Student: How does a small binder grip a site where oily strands lie among loops studded with charges? The target is the flagellar assembly factor FliW from Paludibaculum.

Target sequence: MQAIQTAYFGEVSFPEASVIRFERGLPGFEHETAFVSISREDCAPLIFLQSLATPKLCFVTMSVLPLCAGYQIDMQPDELSALRLPADCKPGIGSEFACLAIISVGEDGPPTANLMAPLVIHVPGSRAVQIIQADPAYQLRHPIGGPACS

Starting minibinder: MSEEDLFERALKILEKYQKKEKKEFKNDKEYQEQKKRYADGLQRRLKERGIDEDVDASDTLPLPPGMLDVLDE

Computed backbone of the complex, before any changes:
């Protein structure tokens, strides 16, 4: 078990195997390569992605599936390489791959989810990468209170 | 709890976060800097893919301080 201090959840303990490695970091935070997911029953279905190195850096996410039941991951070769996977791998959301949208709660309008640039987690490898989807149906600012994208 | 109930709960939590951000963090320089860093970084990655979308700092959110206080309301 490893423990870290967080700005919003106090001390959080987790198995070392639960650390998610973002070898390329996140946009604007490329040096932030280790995160842990925090799930609380009173916050479900929200998932908090907490930096191990930076107590004040935490992203609010949720699975893309409740927002878009037919969501399809389409990864480029360099994105697959970030997960240490072969270029011909065809990832599908399920037991081996999770797909999370980062949530925005800007000043105006409803909360939104970024379906264009989700986070893909390869669960067996404990690695993740932010990808970019070319399908125009996957919006940068998908309204959470709006119609499902299915 | 049904999937519809969970979705509605998420909406309520996020709307409380939105109020707290607007009320308490609009002038927090460190928080606003984190939002800008993310937005700028995402803009760069979109540009590398040839995508001509504008990313605004208000469209992205690292978790603001005091998030757990929202849950106690």

Tutor: It must bury nonpolar surface without stranding polar groups. Every structure and binding effect discussed here is computed, not measured.

Student: Round one is Y17W. Binder Tyr17, in the first helix, rests on target Val105.

Tutor: It is predicted to be neutral, so the starting design remains the current lead. The larger ring meets target Leu46, Phe48 and Val60 but leaves Val105, perhaps an even trade.

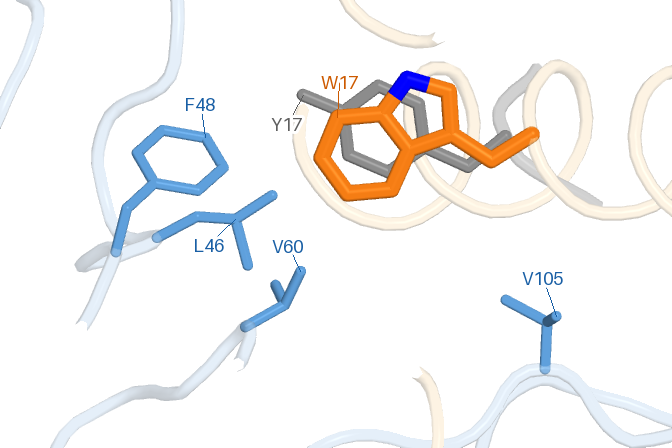
Y17W near target Leu46, Phe48, Val60 and Val105, with the old side chain gray, the new one orange and the target blue. The close-ups each come from a single predicted structure, whose polar contacts are dashed; the text goes by what most predictions agree on, which may be fewer bonds.

Student: Next is A10M+T60A+L61G+P62I. Binder Ala10 touches target Pro45 and Leu46. In the binder's long loop, Thr60's backbone hydrogen-bonds to target Ser104, Leu61 contacts target Ser104 and Val105, and Pro62 only grazes the target.

Tutor: The set is predicted to improve binding and becomes the current lead. Met10 also reaches target Met62, Gly61 pairs backbones with target Val60, and Ile62 nestles against target Phe29, Leu57 and Phe59. Added burial and strand pairing plausibly outweigh Ala60's lost hydrogen bond, though no mutation can be credited alone.

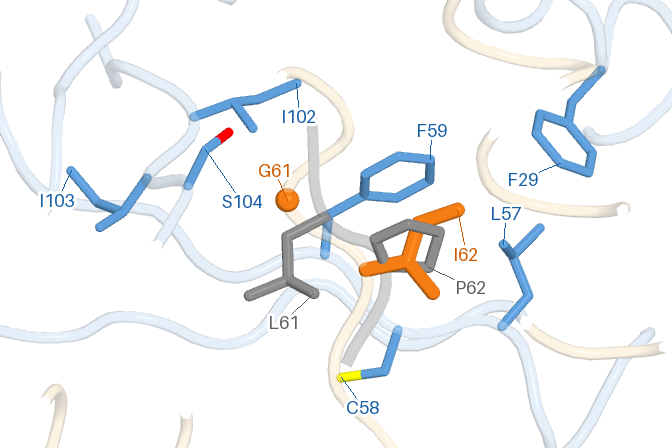
L61G and P62I near target Phe29, Leu57, Phe59 and Ser104.

Student: What about Y38F+R45E+D54M+L63Q? In the second helix, binder Tyr38 hydrogen-bonds to target Gln130 and Arg45 pairs with target Glu30. Binder Asp54's backbone binds target Arg141, while Leu63 lies against target Tyr8, Phe48, Cys58 and Val60.

Tutor: These are predicted to be deleterious and are dropped. Met54 keeps the backbone bond, but Phe38 lacks the bonding hydroxyl, Glu45 faces a like charge, and Gln63 puts an amide among oily groups. Any of those could contribute.

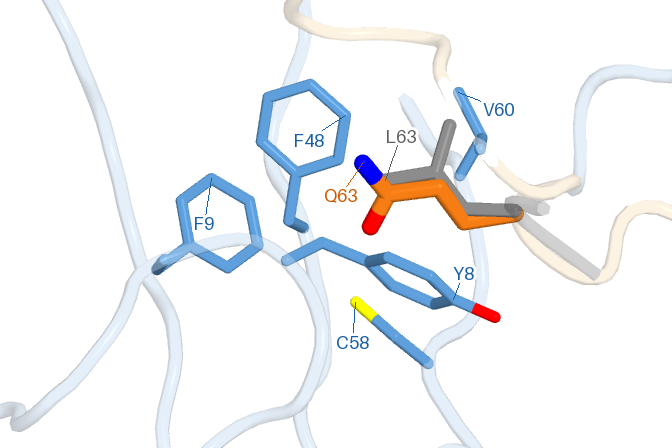
L63Q near target Tyr8, Phe9, Phe48, Cys58 and Val60.

Student: Then L14P+Q18K+D56S+D59T. Binder Leu14 contacts target Leu46, Ile103 and Pro111, and Gln18 bonds to the backbone of target Gly106 and Gly109. Binder Asp56 skims target Arg141, with which Asp59 forms a salt bridge.

Tutor: Binding is predicted to be severely impaired, so the lead stays. Pro14 leaves target Leu46 and Ile103, Lys18 loses the backbone bonds, and Thr59 offers only a hydrogen bond to target Arg141. Proline probably also distorts the helix.

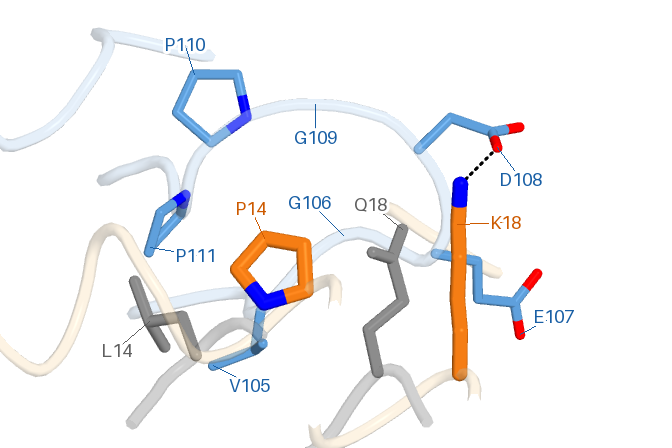
L14P and Q18K near target Val105, Gly106, Gly109 and Pro111, with the old binder laid onto the new pose.

Student: And R45Y alone? Binder Arg45 lies on target Pro27 while pairing with target Glu30.

Tutor: The prediction is neutral, and arginine stays. Tyr45 covers target Pro27 and Ile132, while binder Arg44 takes over the salt bridge, which may compensate.

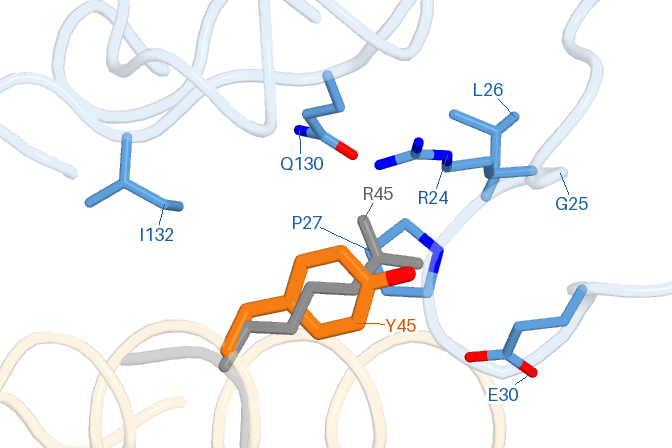
R45Y near target Pro27, Glu30 and Ile132.

Student: Consider G41P+L46M+A60G. Binder Gly41 brushes target Pro27 and Gly28, binder Leu46 touches target Met116 and Ile132, and binder Ala60 skims target Ser104.

Tutor: This is predicted to be strongly deleterious and is discarded. Pro41 presses on target Pro27 and Gly28, Met46 loses target Ile132, and Gly60 makes little contact. Proline within the second helix is a likely culprit, though it is not isolated.

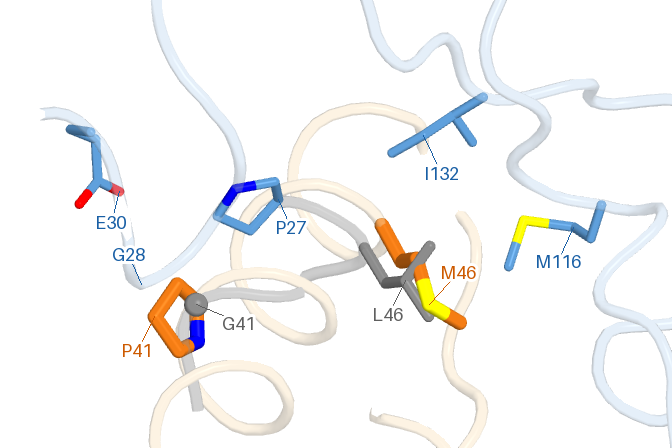
L46M and G41P near target Pro27, Gly28, Met116 and Ile132.

Student: How does L14F+L46F+R49L fare? Both binder leucines sit on the nonpolar patches just described, and binder Arg49 pairs with target Asp78 and Glu79.

Tutor: No real change in binding is predicted, so the lead holds. Phe14 adds target Val105 and Phe46 adds target Leu140, while Leu49 keeps only target Ile132. Extra packing may offset the lost salt bridges.

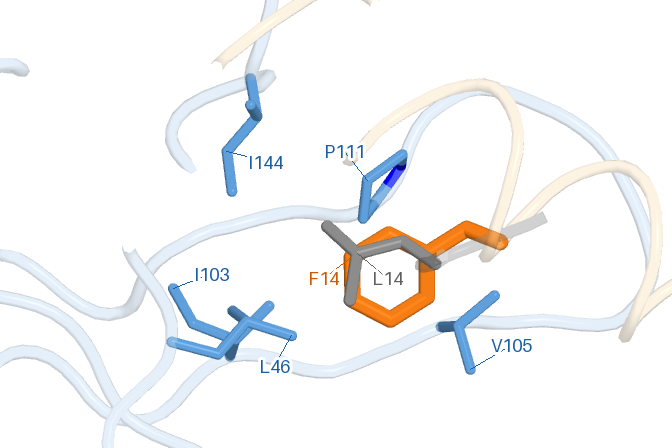
L14F near target Leu46, Ile103, Val105 and Pro111.

Student: In the third helix, L68I changes a binder leucine resting on target Tyr8 and Phe9.

Tutor: It is predicted to be neutral and is not kept. Ile68 retains only target Tyr8, suggesting that the Phe9 contact is dispensable here.

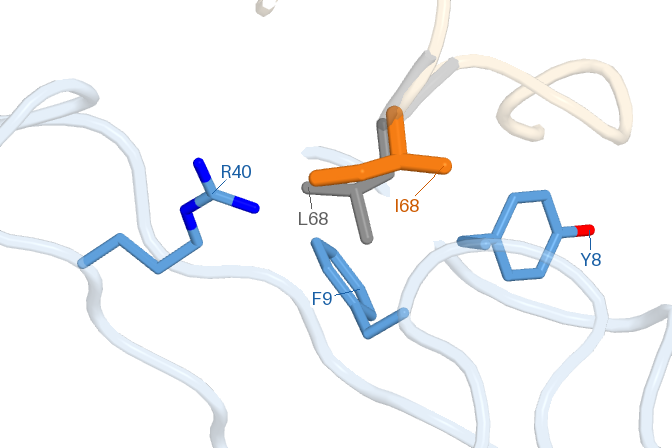
L68I near target Tyr8, Phe9 and Arg40.

Student: Y17W comes up again. In the current lead, binder Tyr17 touches target Val60 and Val105.

Tutor: This time it is predicted to be beneficial and is carried forward. Trp17 holds both valines, whereas in round one it left Val105. The broader ring may fit better beside the remodelled binder loop, although the unchanged partners do not establish why.

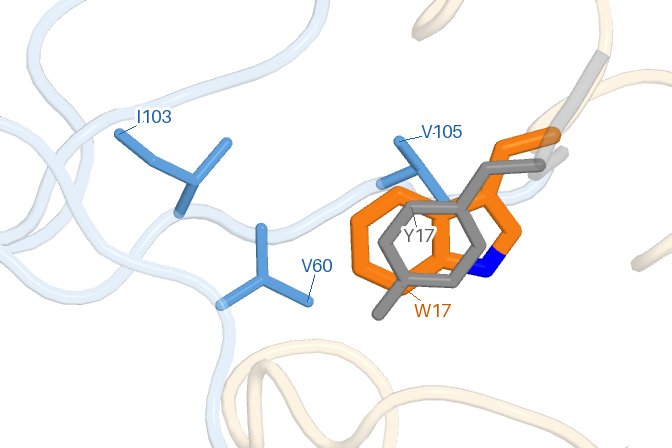
Y17W near target Val60, Ile103 and Val105.

Student: Now Q34L+R49K+E53V+L63M. Binder Gln34 touches target Phe29, Arg49 pairs with target Asp78 and Glu79, Glu53 pairs with target Arg141, and Leu63 occupies the aromatic patch around target Tyr8.

Tutor: Together they are predicted to be neutral, leaving the lead unchanged. Leu34 adds target Lys56, Lys49 keeps the bridge to target Asp78, and Val53 trades its bridge for target Leu140. Met63 preserves leucine's contacts, consistent with a site suited to flexible nonpolar chains.

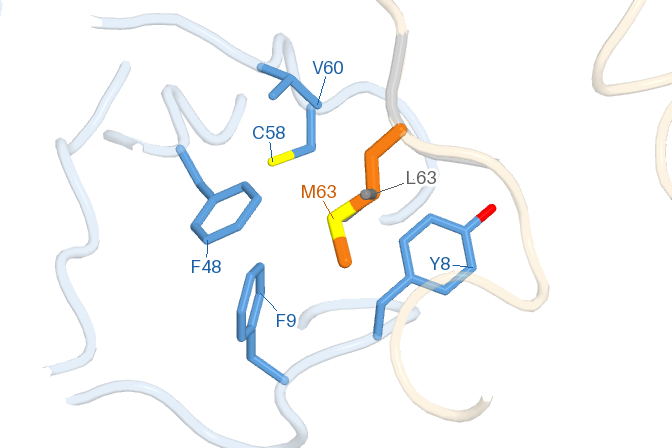
L63M near target Tyr8, Phe9, Phe48, Cys58 and Val60.

Student: What of S58G? Binder Ser58 hardly meets the target's Ser104 to Gly106 stretch.

Tutor: Binding is predicted to be unaffected, and serine remains. Glycine is equally peripheral, so this side chain probably contributes little.

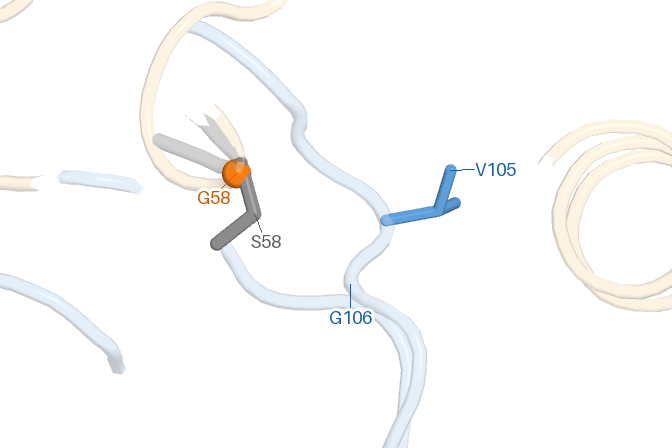
S58G near target Val105 and Gly106.

Student: L6K+E15K+F25L follows. Binder Leu6 grazes target Ala44 and Pro45, while binder Glu15 and Phe25 have no lasting target contact.

Tutor: The trio is predicted to improve binding and joins the lead. Lys6 only brushes target Glu41, and the others still make no steady contact, so direct contacts explain little. Added positive charge may suit the nearby acidic target loops; binder Lys22 now pairs with target Asp108.

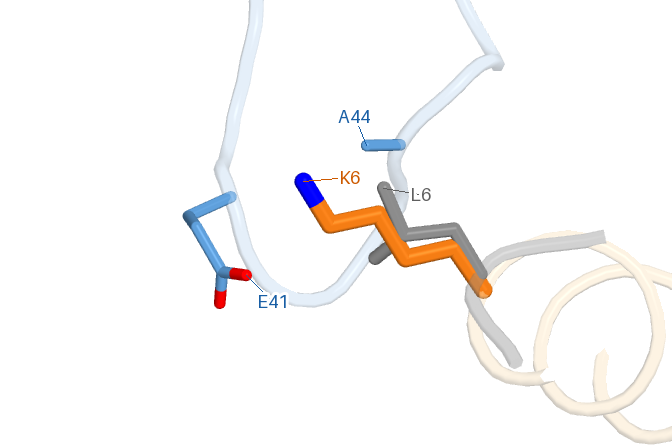
L6K near target Glu41 and Ala44.

Student: Take K6Y+R49Y+A60Q+P64V. Binder Arg49 bridges to target Asp78 and Glu79. Binder Lys6, Ala60 and Pro64 lightly touch target Glu41, Ser104 and Tyr8, respectively.

Tutor: A large impairment of binding is predicted, so none is kept. Tyr6 and Tyr49 hydrogen-bond to target Glu41 and Glu79, and Gln60's backbone binds target Ser104, yet binder positions 45 and 49 lose their salt bridges. Each lost them earlier without predicted harm, so combined charge loss or altered loop shape may be responsible.

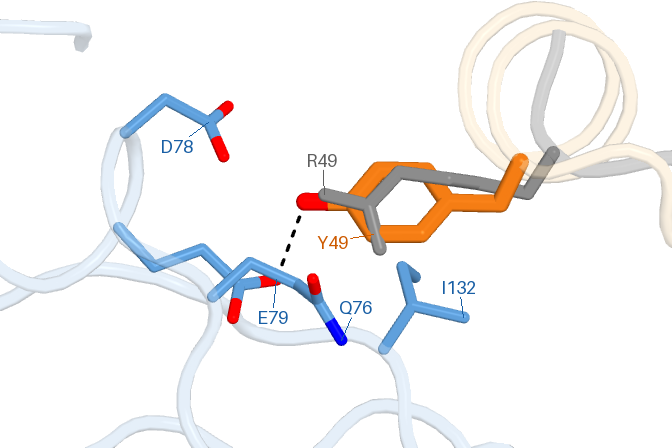
R49Y near target Gln76, Asp78, Glu79 and Ile132.

Student: Next, R9I+L14Y+E30S. Binder Arg9 bonds to target Glu41 and Asp42, Leu14 touches target Ile103 and Pro111, and binder Glu30 pairs with target Lys56.

Tutor: The combination is predicted to be deleterious and is set aside. Ile9 and Ser30 forfeit those polar links. Tyr14 adds target Ile144, and phenylalanine was tolerated there, so lost charges or the added hydroxyl seem likelier causes than ring size.

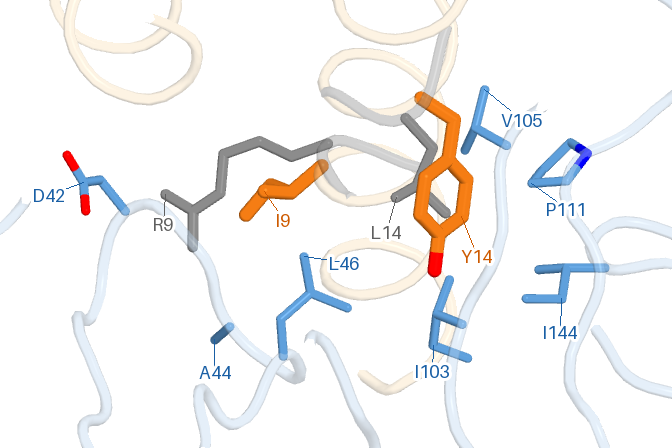
L14Y and R9I near target Asp42, Ala44, Ile103, Pro111 and Ile144.

Student: And L68F, where binder Leu68 still rests on target Tyr8 and Phe9?

Tutor: Neutral is the prediction, so leucine stays. Phe68 meets target Phe9, Arg40, Cys43 and Phe48 but leaves Tyr8, and binder Leu71 loses target Cys43. Contacts seem merely redistributed.

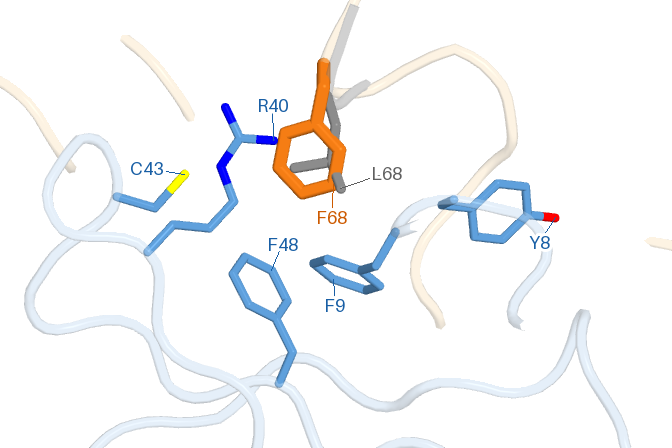
L68F near target Tyr8, Phe9, Arg40, Cys43 and Phe48.

Student: What about K26N+V55R+P64A? Binder Lys26 pairs with target Glu107, Val55 skims target Leu140 and Arg141, and Pro64 grazes target Tyr8.

Tutor: They are predicted to impair binding and are not adopted. Asn26 and Arg55 have no stable partner, and Ala64 remains marginal. Losing the salt bridge or proline's rigidity could explain it.

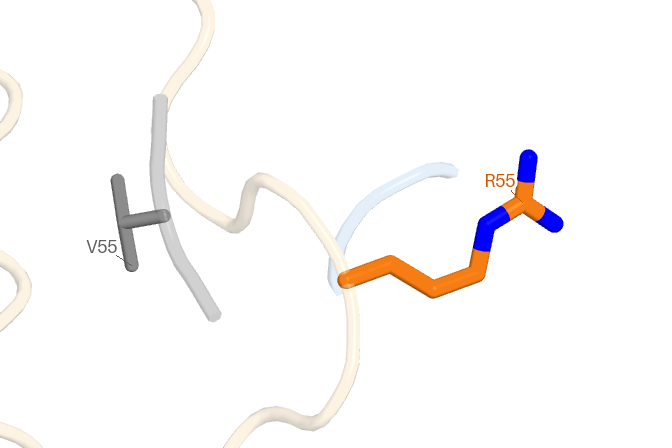
V55R, with the old binder laid onto the new pose and no target residue close enough to draw.

Student: Which design is best overall?

Tutor: The lead from round twelve, carrying L6K+A10M+E15K+Y17W+F25L+T60A+L61G+P62I. It is predicted to bind far better than the start, with a confidently modelled interface.

Final sequence: MSEEDKFERMLKILKKWQKKEKKELKNDKEYQEQKKRYADGLQRRLKERGIDEDVDASDAGILPPGMLDVLDE

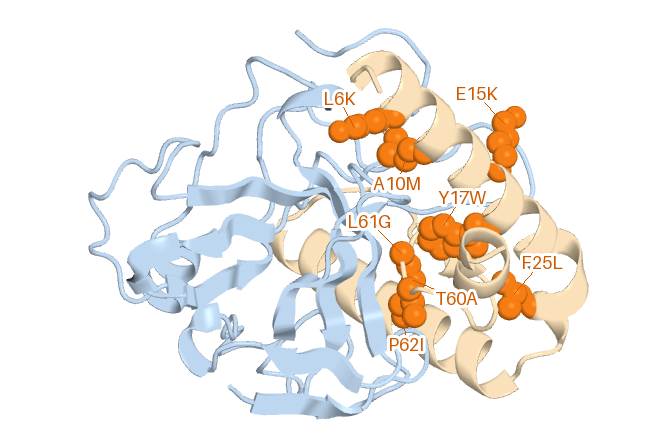
The final complex, with the target pale blue, the binder pale orange and side chains that differ from the start as orange spheres.

Student: So what does this target want?

Tutor: The predictions favor a nonpolar core: binder Met10 and Leu14 along the first helix, Trp17 over target Val60 and Val105, Tyr38 and Ile62 against target Phe59, and Leu46 on target Met116 and Ile132. Binder Gly61 and Leu63 pair backbones with a target strand, with leucine or methionine suiting position 63.

Around that core, they favor binder Gln18 for backbone hydrogen bonds, positive residues at 9, 22, 26, 45 and 49 facing target acids, and binder Glu30 and Asp59 facing target Lys56 and Arg141. Some salt bridges appear exchangeable for packing, and binder positions 58 and 68 tolerate the changes tried. Though the evidence comes from combined mutations, the predictions argue against prolines inside the helices, an acid beside target Glu30, a polar side chain at binder position 63, and replacing binder Pro64.